# An antibody Fv against a bacterial extensin

An arginine in a loop near the C-terminus was the most distinctive residue of this site, offering an antibody both a positive charge to pair with and a long side chain to lie against. The target was extensin from the Rhizobium/Agrobacterium group, possibly a single domain of it, and the binder was an antibody Fv. All structures and binding effects described here were predicted by computation, and none was measured in a laboratory.

Target sequence: MKRLLRLLVIMAITGAVIFGWRWYTYVTNTETPYQEVGIDINSRMPGPLNRWGCDRLHATFANMLPPYGCQSVTDARQWR

Starting design: VH: QVQLQQPGAELVKPGASVKLSCKASGYTFTKHYMHWVKQRPGHGLEWIGEIFPRSGNTNYNEKIQKKATLTADKSSSTAFMQLSSLTSEDSAVYYCARDYNGYGMAVWGAGTTVTVSS VL: DILLTQSPAILSVSPGERVSFSCRASQSVYQNLHWYQQRTNGSPRLLIKYITTLVSGIPSRFSGSGSGTDFTLSINSVESEDIANYYCQQDLKLPVTFGSGTKLEIK

The predicted pose of the binder on its target:
Amino acid sequence: MKRLLRLLVIMAITGAVIFGWRWYTYVTNTETPYQEVGIDINSRMPGPLNRWGCDRLHATFANMLPPYGCQSVTDARQWR
Amino acid sequence: QVQLQQPGAELVKPGASVKLSCKASGYTFTKHYMHWVKQRPGHGLEWIGEIFPRSGNTNYNEKIQKKATLTADKSSSTAFMQLSSLTSEDSAVYYCARDYNGYGMAVWGAGTTVTVSS
Amino acid sequence: DILLTQSPAILSVSPGERVSFSCRASQSVYQNLHWYQQRTNGSPRLLIKYITTLVSGIPSRFSGSGSGTDFTLSINSVESEDIANYYCQQDLKLPVTFGSGTKLEIK
């Protein structure tokens, strides 16, 4: 029982680190705002993290249209 | 399964109007642009315009004579395009298409063939 | 308006050959360029989004490349089911525009 719980906790922490690293590398990237996995992760992030990610993407890609998860509620052609 | 259902054909007389429907299913209708695309026989694809169903915001191709009016009914998940003052040059297949995460047209209807004849 | 010029208008190749479709934009479209296939009497089908990203369910023999104003769709081994018209499309700026298309024929 305690070994199984420890294993599950380790797997959860490992998953969170991998997911967080994938998100961070996406929102700080300088190549494209249109990476499908990055878009999926960022669009599911809690409000403060999503806002920070979108602000970073917008600053890097000022001349490009917003990816999904960074679009205005009233106009998908505008950054949030 | 995402689907866009369009009627197959509409026969109309010159000068009349027609309202084409595009019924969406399998996704959240209000969260994606719906595009309308015209294709005359033997020709390429021509973008007519788009509507964002949540807000009703529309964008039209300004280079095309203003013949189209786009609307959406959120309760029925159906987009509409009304074509008015029809001429023979309006005889074409009219597709509706839904975006993919805001860009690209990932799902297309089968198209409605509009024939304008006396 | 951003003009998309596709060349050639017709490509004729043998089964199993590699083929490339060219699309040139009148100004940079960054990464907002997509590729479609339209078989005779069919609706367009999205093949490639954002220049290089293969859409789920599209065979891996399709690929996309390019940047800025010059883009290429490639089929590394053409099959008979690939007989169709192929269009590029940009949505960086309104109005959304499509290329003139390239017809693929099999000898």

Numbering runs sequentially along each chain and follows no antibody scheme. In the starting model that arginine, target Arg77, formed a salt bridge with heavy Glu50 and lay against heavy Tyr33, which also touched target Ala76 and hydrogen-bonded to target Asp75. Light Gln31, Asn32 and Tyr50 gathered around target Tyr34. Each round began from the best design so far, the reference, and was judged against it.

## Light CDR2, heavy CDR3 and the salt bridges

Round 1 made light Thr52Ser, removing a methyl group from a CDR2 residue with no stable contact with the target. Predicted binding was essentially unchanged, and the substitution was not kept. Serine did not engage the target either, as one might expect at such a peripheral position, although light Gln31 lost its packing against target Tyr34.

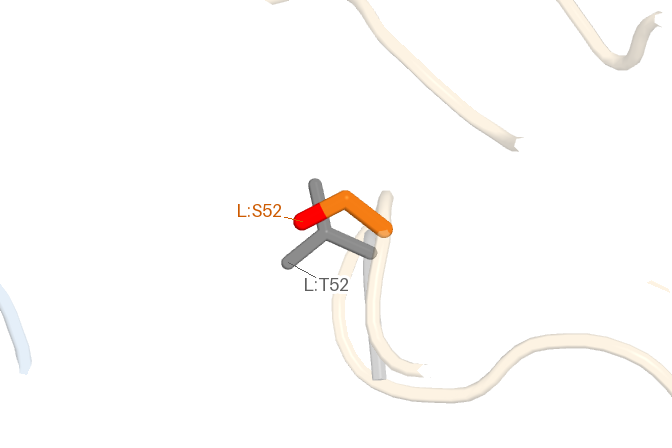
Light Thr52Ser, with the old side chain in gray and the new in orange; target residues, blue in these close-ups, are too distant to appear here. Here and below, any dashes link polar atoms that lie close in one sampled model; the text follows the consensus of the predictions, so the two can differ.

Round 2 combined heavy Glu50Asn with heavy Tyr103Leu. The CDR2 glutamate had paired with target Arg77, while the CDR3 tyrosine had rested against target Tyr34, Leu65 and Pro66 and hydrogen-bonded to that proline's backbone. The variant was a poorer predicted binder and was dropped. It could not be placed reliably on the target. Asparagine lacks the charge for a salt bridge and leucine lacks the ring and hydroxyl, so either change could have contributed.

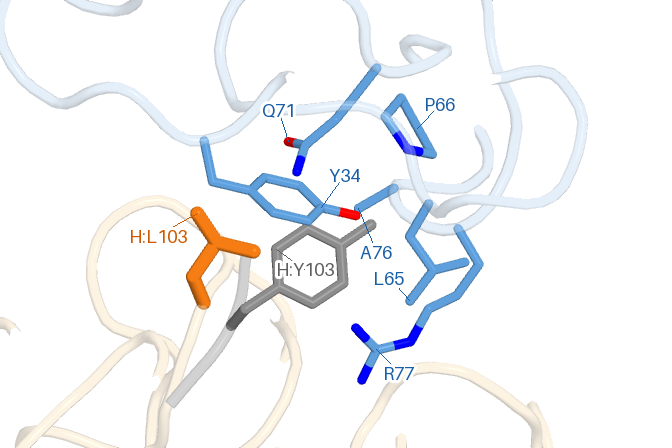
Heavy Tyr103Leu among target Tyr34, Leu65, Pro66 and Arg77.

In round 3, heavy Tyr103Leu came with light Leu94Phe, at a CDR3 leucine that only grazed target Arg77. This pair was predicted to destabilize the complex, leaving the starting design as the reference. No dependable binding geometry emerged even with heavy Glu50 intact. Altered packing in heavy CDR3 and extra bulk beside the target arginine were both plausible causes.

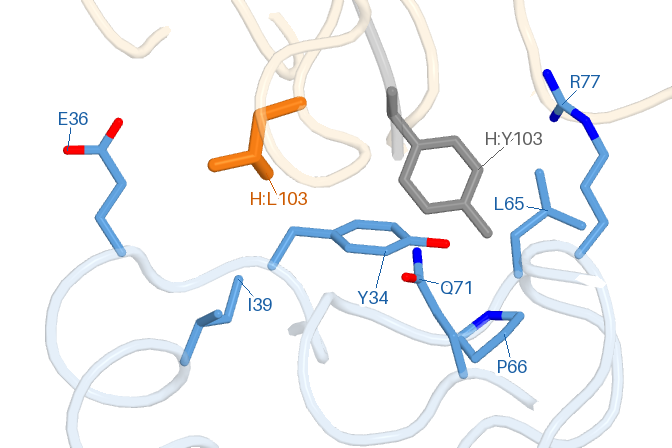
Heavy Tyr103Leu with target Tyr34, Glu36, Ile39, Leu65 and Pro66 nearby.

Round 4 tested light Lys49Glu alone, at a framework lysine that formed a salt bridge with target Glu36. The result was a poorer predicted binder, so the lysine stayed. The variant's position on the target was uncertain, but the likely explanation was simple: reversing the charge replaced an attractive pair with two carboxylates that would repel each other.

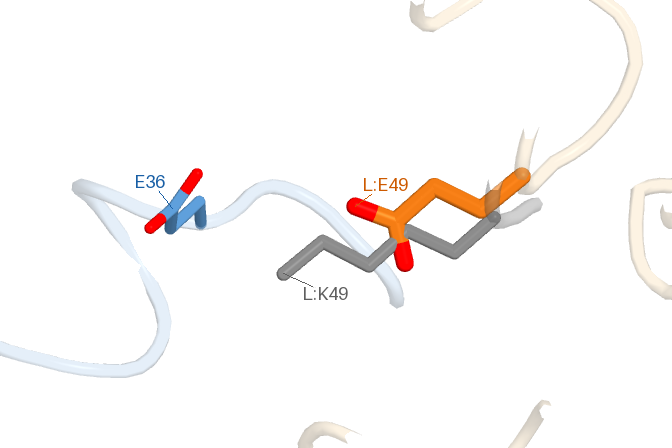
Light Lys49Glu beside target Glu36.

## Heavy CDR2 and light CDR1

Round 5 introduced heavy Asn57Leu and light Asn32Val. The heavy CDR2 asparagine had scarcely reached target Asp75, whereas the light CDR1 asparagine had both packed against and hydrogen-bonded to target Tyr34. Together the substitutions were predicted to stabilize the complex, and both entered the reference.

Heavy Leu57 now lay against target Asp75, and light Val32 kept the packing on target Tyr34 without the hydrogen bond. Elsewhere, heavy Phe52 met target Ala76, heavy Ser55 met target Thr74, and light Asp91 gained a backbone hydrogen bond to target Arg77. Closer seating of the target's C-terminal loop may have explained the gain, though neither substitution could be credited alone.

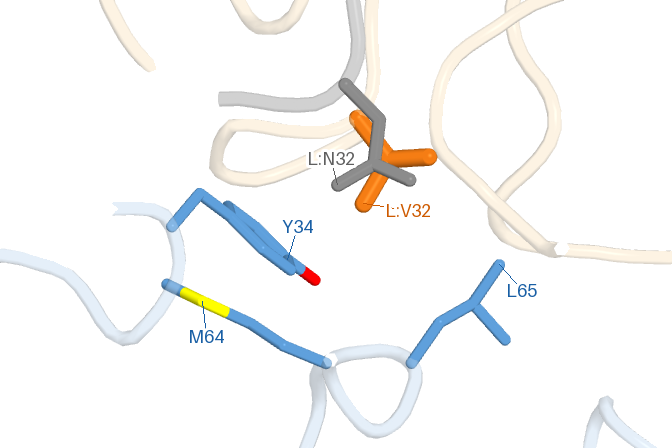
Light Asn32Val next to target Tyr34, Met64 and Leu65.

Round 6 made heavy Asn59His, at a CDR2 position in glancing contact with target Arg77. The variant was neither a better nor a poorer predicted binder, and asparagine was retained. Histidine touched the arginine just as lightly, which suggested that its ring had found nothing more to engage.

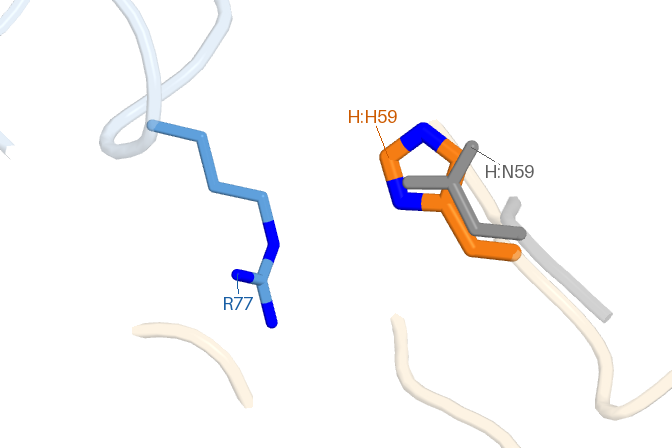
Heavy Asn59His near target Arg77.

## Along the target's C-terminal loop

Round 7 brought together heavy Phe52Val, heavy Gly102Met and light Asp91Tyr. In the reference, the phenylalanine covered target Thr74, Asp75 and Ala76, the CDR3 glycine brushed target Leu65, and the light CDR3 aspartate held target Arg77 through a salt bridge and a backbone hydrogen bond. This was a far poorer predicted binder and was discarded. With no trustworthy model of the complex, the cause remained open, since the variant had at once lost an aromatic surface, lost a charge and added bulk to both CDR3 loops.

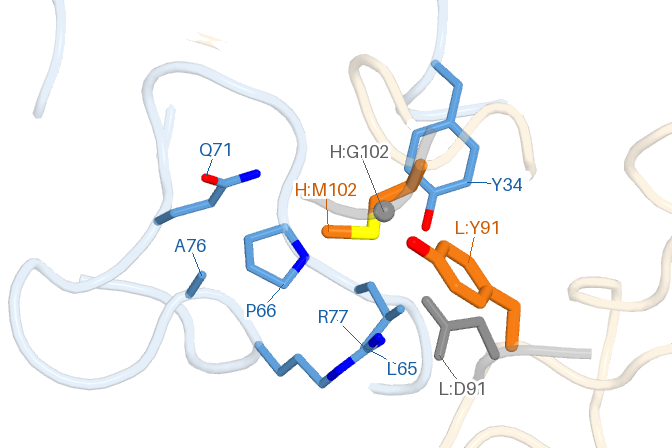
Heavy Gly102Met and light Asp91Tyr among target Tyr34, Leu65, Pro66 and Arg77.

Round 8 changed only one residue, with heavy Ser55Leu. This CDR2 serine had sat against target Thr74 and hydrogen-bonded to its backbone. The substitution was predicted to destabilize the complex severely and was not kept. No reliable arrangement was found, but a small polar residue probably suited this close approach to the target's main chain. Leucine needs more room, and its side chain cannot form a hydrogen bond.

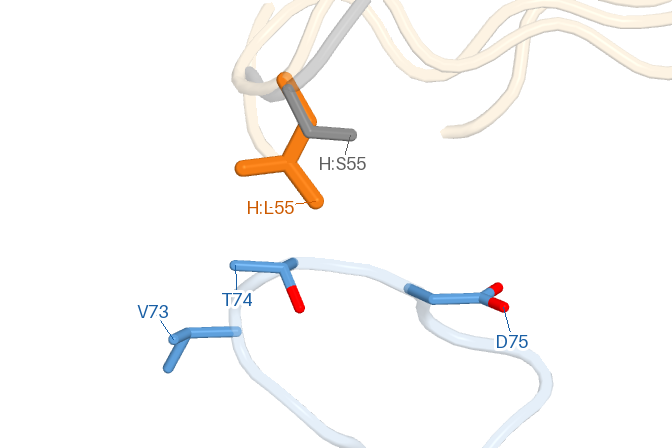
Heavy Ser55Leu laid onto the reference pose, with target Val73, Thr74 and Asp75.

Round 9 repeated heavy Tyr103Leu and light Leu94Phe on the newer reference, where the tyrosine contacted target Ile39 and Tyr68 and the leucine lay against target Arg77. This time the pair gave a much poorer predicted binder, again without a credible pose, and was rejected. The larger penalty might have reflected the closer fit of light Leu94 against the arginine, but the two effects could not be separated.

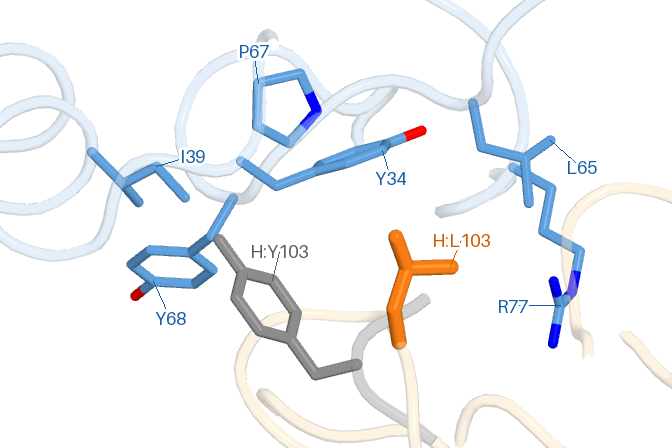
Heavy Tyr103Leu with target Tyr34, Ile39, Pro67 and Tyr68.

Round 10 altered light CDR3 with Leu92Met and Leu94Gln. Light Leu92 had skimmed target Asn63, Met64 and Leu65, and light Leu94 had supported target Arg77. A large destabilization of the complex was predicted, so both leucines stayed. The new contacts could not be assigned. Loss of nonpolar packing against the arginine was a reasonable suspicion, although light Leu94 had not been changed on its own.

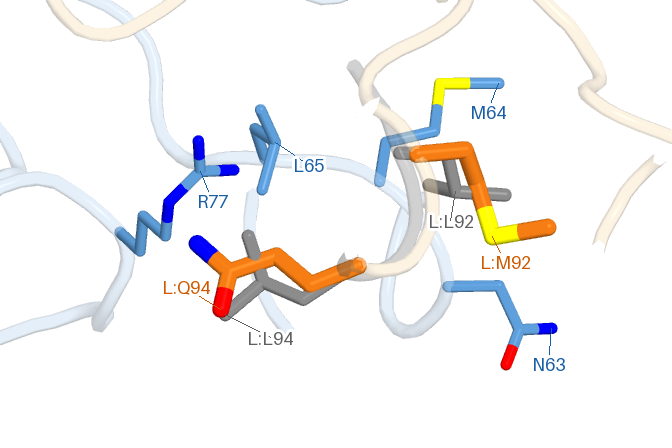
Light Leu92Met and Leu94Gln superimposed on the reference pose, with target Asn63, Met64, Leu65 and Arg77.

Round 11 combined heavy Arg54Phe, heavy Leu57Arg and light Asp91Tyr, whose original side chains had contacted target Val73, Asp75 and Arg77, respectively. The predicted stability of the complex stayed about level, and the reference stood.

Heavy Phe54 spread over target Val73 and Thr74, and heavy Arg57 made a salt bridge with target Asp75. Light Tyr91 exchanged the polar bonds to target Arg77 for packing against it and target Leu65, while heavy Ser55 lost its packing on target Thr74. Gains and losses may have cancelled. Tyrosine at light position 91 was evidently tolerable in this company, so round 7 could not simply be blamed on it.

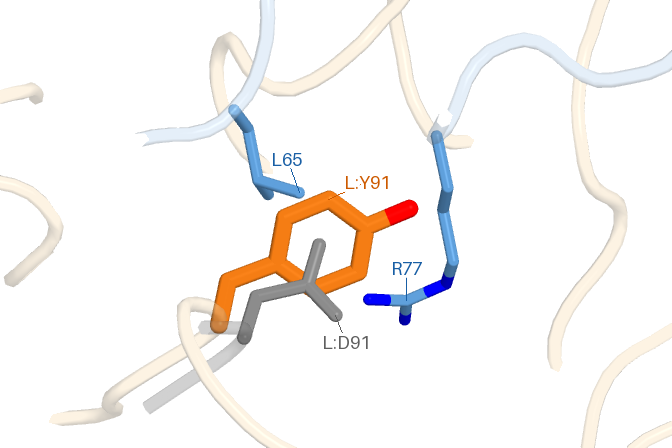
Light Asp91Tyr beside target Leu65 and Arg77.

Round 12 replaced two aromatic residues, through heavy Phe52Leu and heavy Tyr103Leu. The first had covered target Thr74 to Ala76, and the second had touched target Ile39 and Tyr68. The variant was a far poorer predicted binder and was set aside, with no convincing placement on the target. Both rounds that removed heavy Phe52 had fared badly, hinting that its flat ring suited this loop, though each included other substitutions.

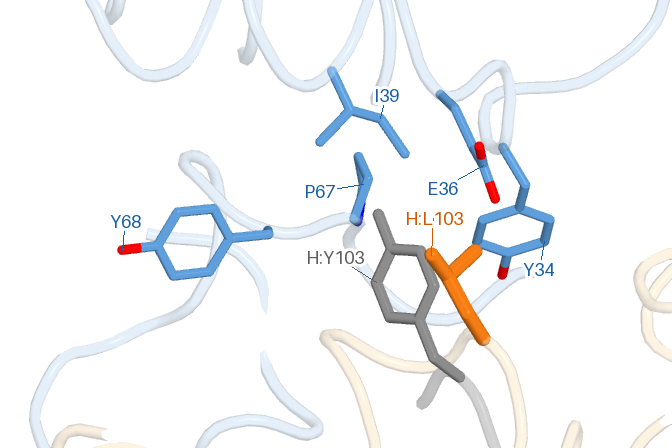
Heavy Tyr103Leu near target Tyr34, Glu36, Ile39, Pro67 and Tyr68.

## Around target Tyr34 and Leu65

Round 13 made light Tyr50His, at a CDR2 residue that leaned on target Tyr34. This single substitution was predicted to stabilize the complex and was carried forward. Histidine preserved the contact, and heavy Tyr103 gained packing against target Pro67. The smaller ring may have let the surfaces settle together more easily, although the contacts alone did not establish why it helped.

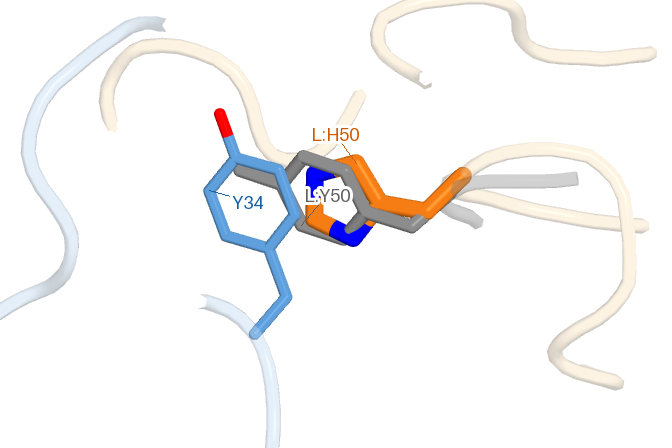
Light Tyr50His against target Tyr34.

Round 14 paired heavy Gly102Pro with light Val32Ser. The glycine had made only marginal contact with target Leu65, against which the valine was by now packed. The pair produced a better predicted binder, which became the reference.

Heavy Pro102 lay against target Tyr34, while light Ser32 only brushed target Tyr34 and Leu65. Heavy Asn101 lost its hydrogen bond to target Gln71 and its packing on target Ala76, and heavy Tyr103 left target Pro67. Proline may have outweighed these losses by stiffening CDR3 and offering its ring to the target tyrosine, perhaps with room provided by the smaller serine.

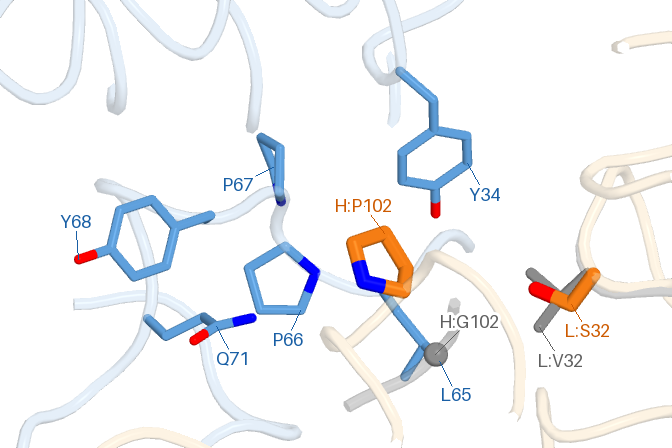
Heavy Gly102Pro and light Val32Ser with target Tyr34, Leu65, Pro66, Pro67, Tyr68 and Gln71.

Round 15 introduced heavy Tyr103Asp, light Thr52Ser and light Asp91Asn. Neither the tyrosine nor the threonine had a persistent target contact in this reference, and the aspartate had only its backbone hydrogen bond to target Arg77. The combination was predicted to stabilize the complex, and all three were kept.

Heavy Asp103 and light Ser52 remained unengaged, and light Asn91 preserved the backbone bond, which needs no charge. Heavy Asn101 regained target Ala76, and heavy Pro102 reached target Leu65. The benefit was probably indirect, through better seating of heavy CDR3. Every variant carrying heavy Tyr103Leu had ranked lower, but those had involved other partner substitutions and removed a tyrosine that was still touching the target.

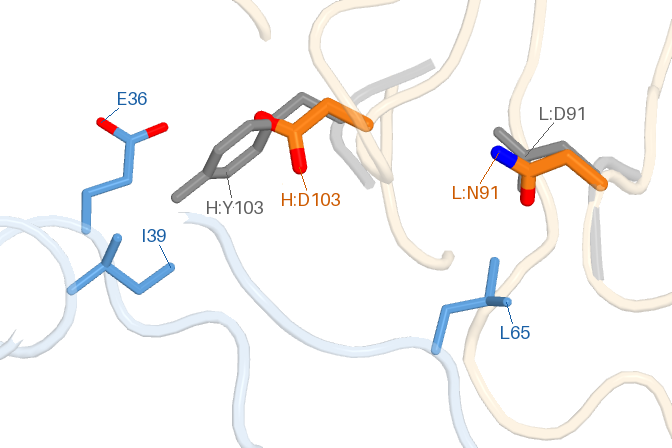
Heavy Tyr103Asp and light Asp91Asn with target Glu36, Ile39 and Leu65.

Round 16 made heavy Ala106Asp, light Tyr30Leu and light Leu92Asp. The CDR3 alanine had no lasting target contact, the CDR1 tyrosine lay on target Asn63 and Met64 and hydrogen-bonded to the former, and the leucine lightly touched target Asn63 to Leu65 and Arg77. The variant was a poorer predicted binder and was not adopted.

Light Leu30 kept the packing but lost the hydrogen bond, and neither aspartate found a steady target partner. Light Gln31 lost its bond to the backbone of target Glu31, and light Asn91 traded its backbone bond to target Arg77 for another hydrogen bond to that residue. Weaker polar anchoring of light CDR1 and the added charges were both possible causes.

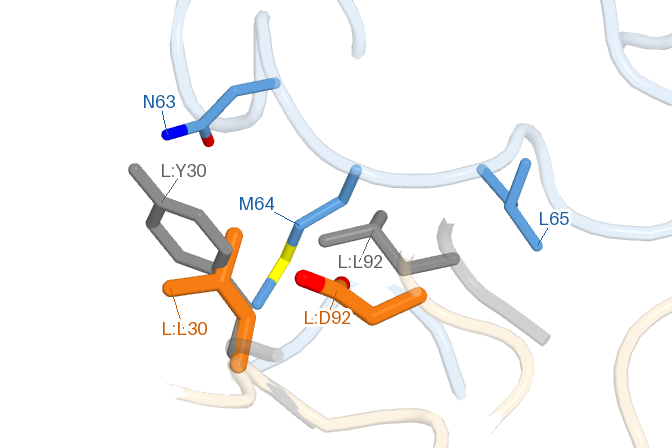
Light Tyr30Leu and Leu92Asp beside target Asn63, Met64 and Leu65.

## The whole interface

The best design was the reference established in round 15, a far better predicted binder than the start, with a confidently modelled interface. It carried heavy Asn57Leu, Gly102Pro and Tyr103Asp, together with light Asn32Ser (by way of valine), Tyr50His, Thr52Ser and Asp91Asn.

Final design: VH: QVQLQQPGAELVKPGASVKLSCKASGYTFTKHYMHWVKQRPGHGLEWIGEIFPRSGLTNYNEKIQKKATLTADKSSSTAFMQLSSLTSEDSAVYYCARDYNPDGMAVWGAGTTVTVSS VL: DILLTQSPAILSVSPGERVSFSCRASQSVYQSLHWYQQRTNGSPRLLIKHISTLVSGIPSRFSGSGSGTDFTLSINSVESEDIANYYCQQNLKLPVTFGSGTKLEIK

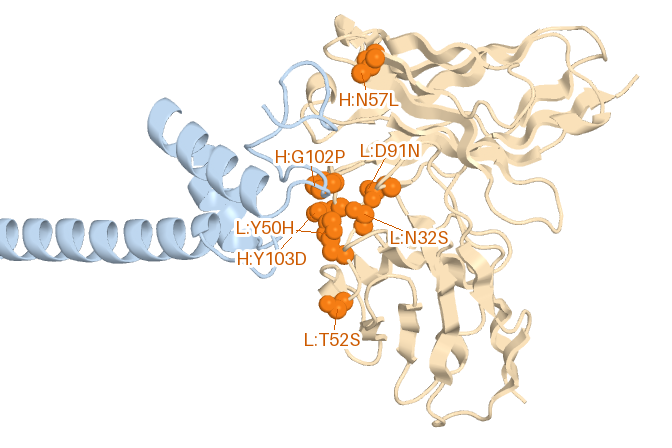
The final complex, with the target in pale blue, the binder in pale orange and side chains that differ from the start as orange spheres.

The predictions favored a binder that enclosed target Arg77 with an acid at heavy 50, an aromatic ring at heavy 33, a leucine at light 94 and a backbone hydrogen bond from light 91, where charge was dispensable. Along target Val73 to Ala76, they favored phenylalanine at heavy 52 and a small hydrogen-bonding residue at heavy 55, with more latitude at heavy 54 and 57. Around target Tyr34, the preferred design used compact rings, histidine at light 50 and proline at heavy 102, beside a small residue at light 32. Light Tyr30 and Gln31 added hydrogen bonds, and light Lys49 supplied a positive charge opposite target Glu36.

The clearest things to avoid, each tested alone, were an acid at light 49 and a bulky nonpolar residue at heavy 55. The predictions also disfavored replacing heavy Glu50, heavy Phe52, light Tyr30 or light Leu94, and putting leucine at heavy 103 while the tyrosine there was engaged, though that evidence came only from combined substitutions.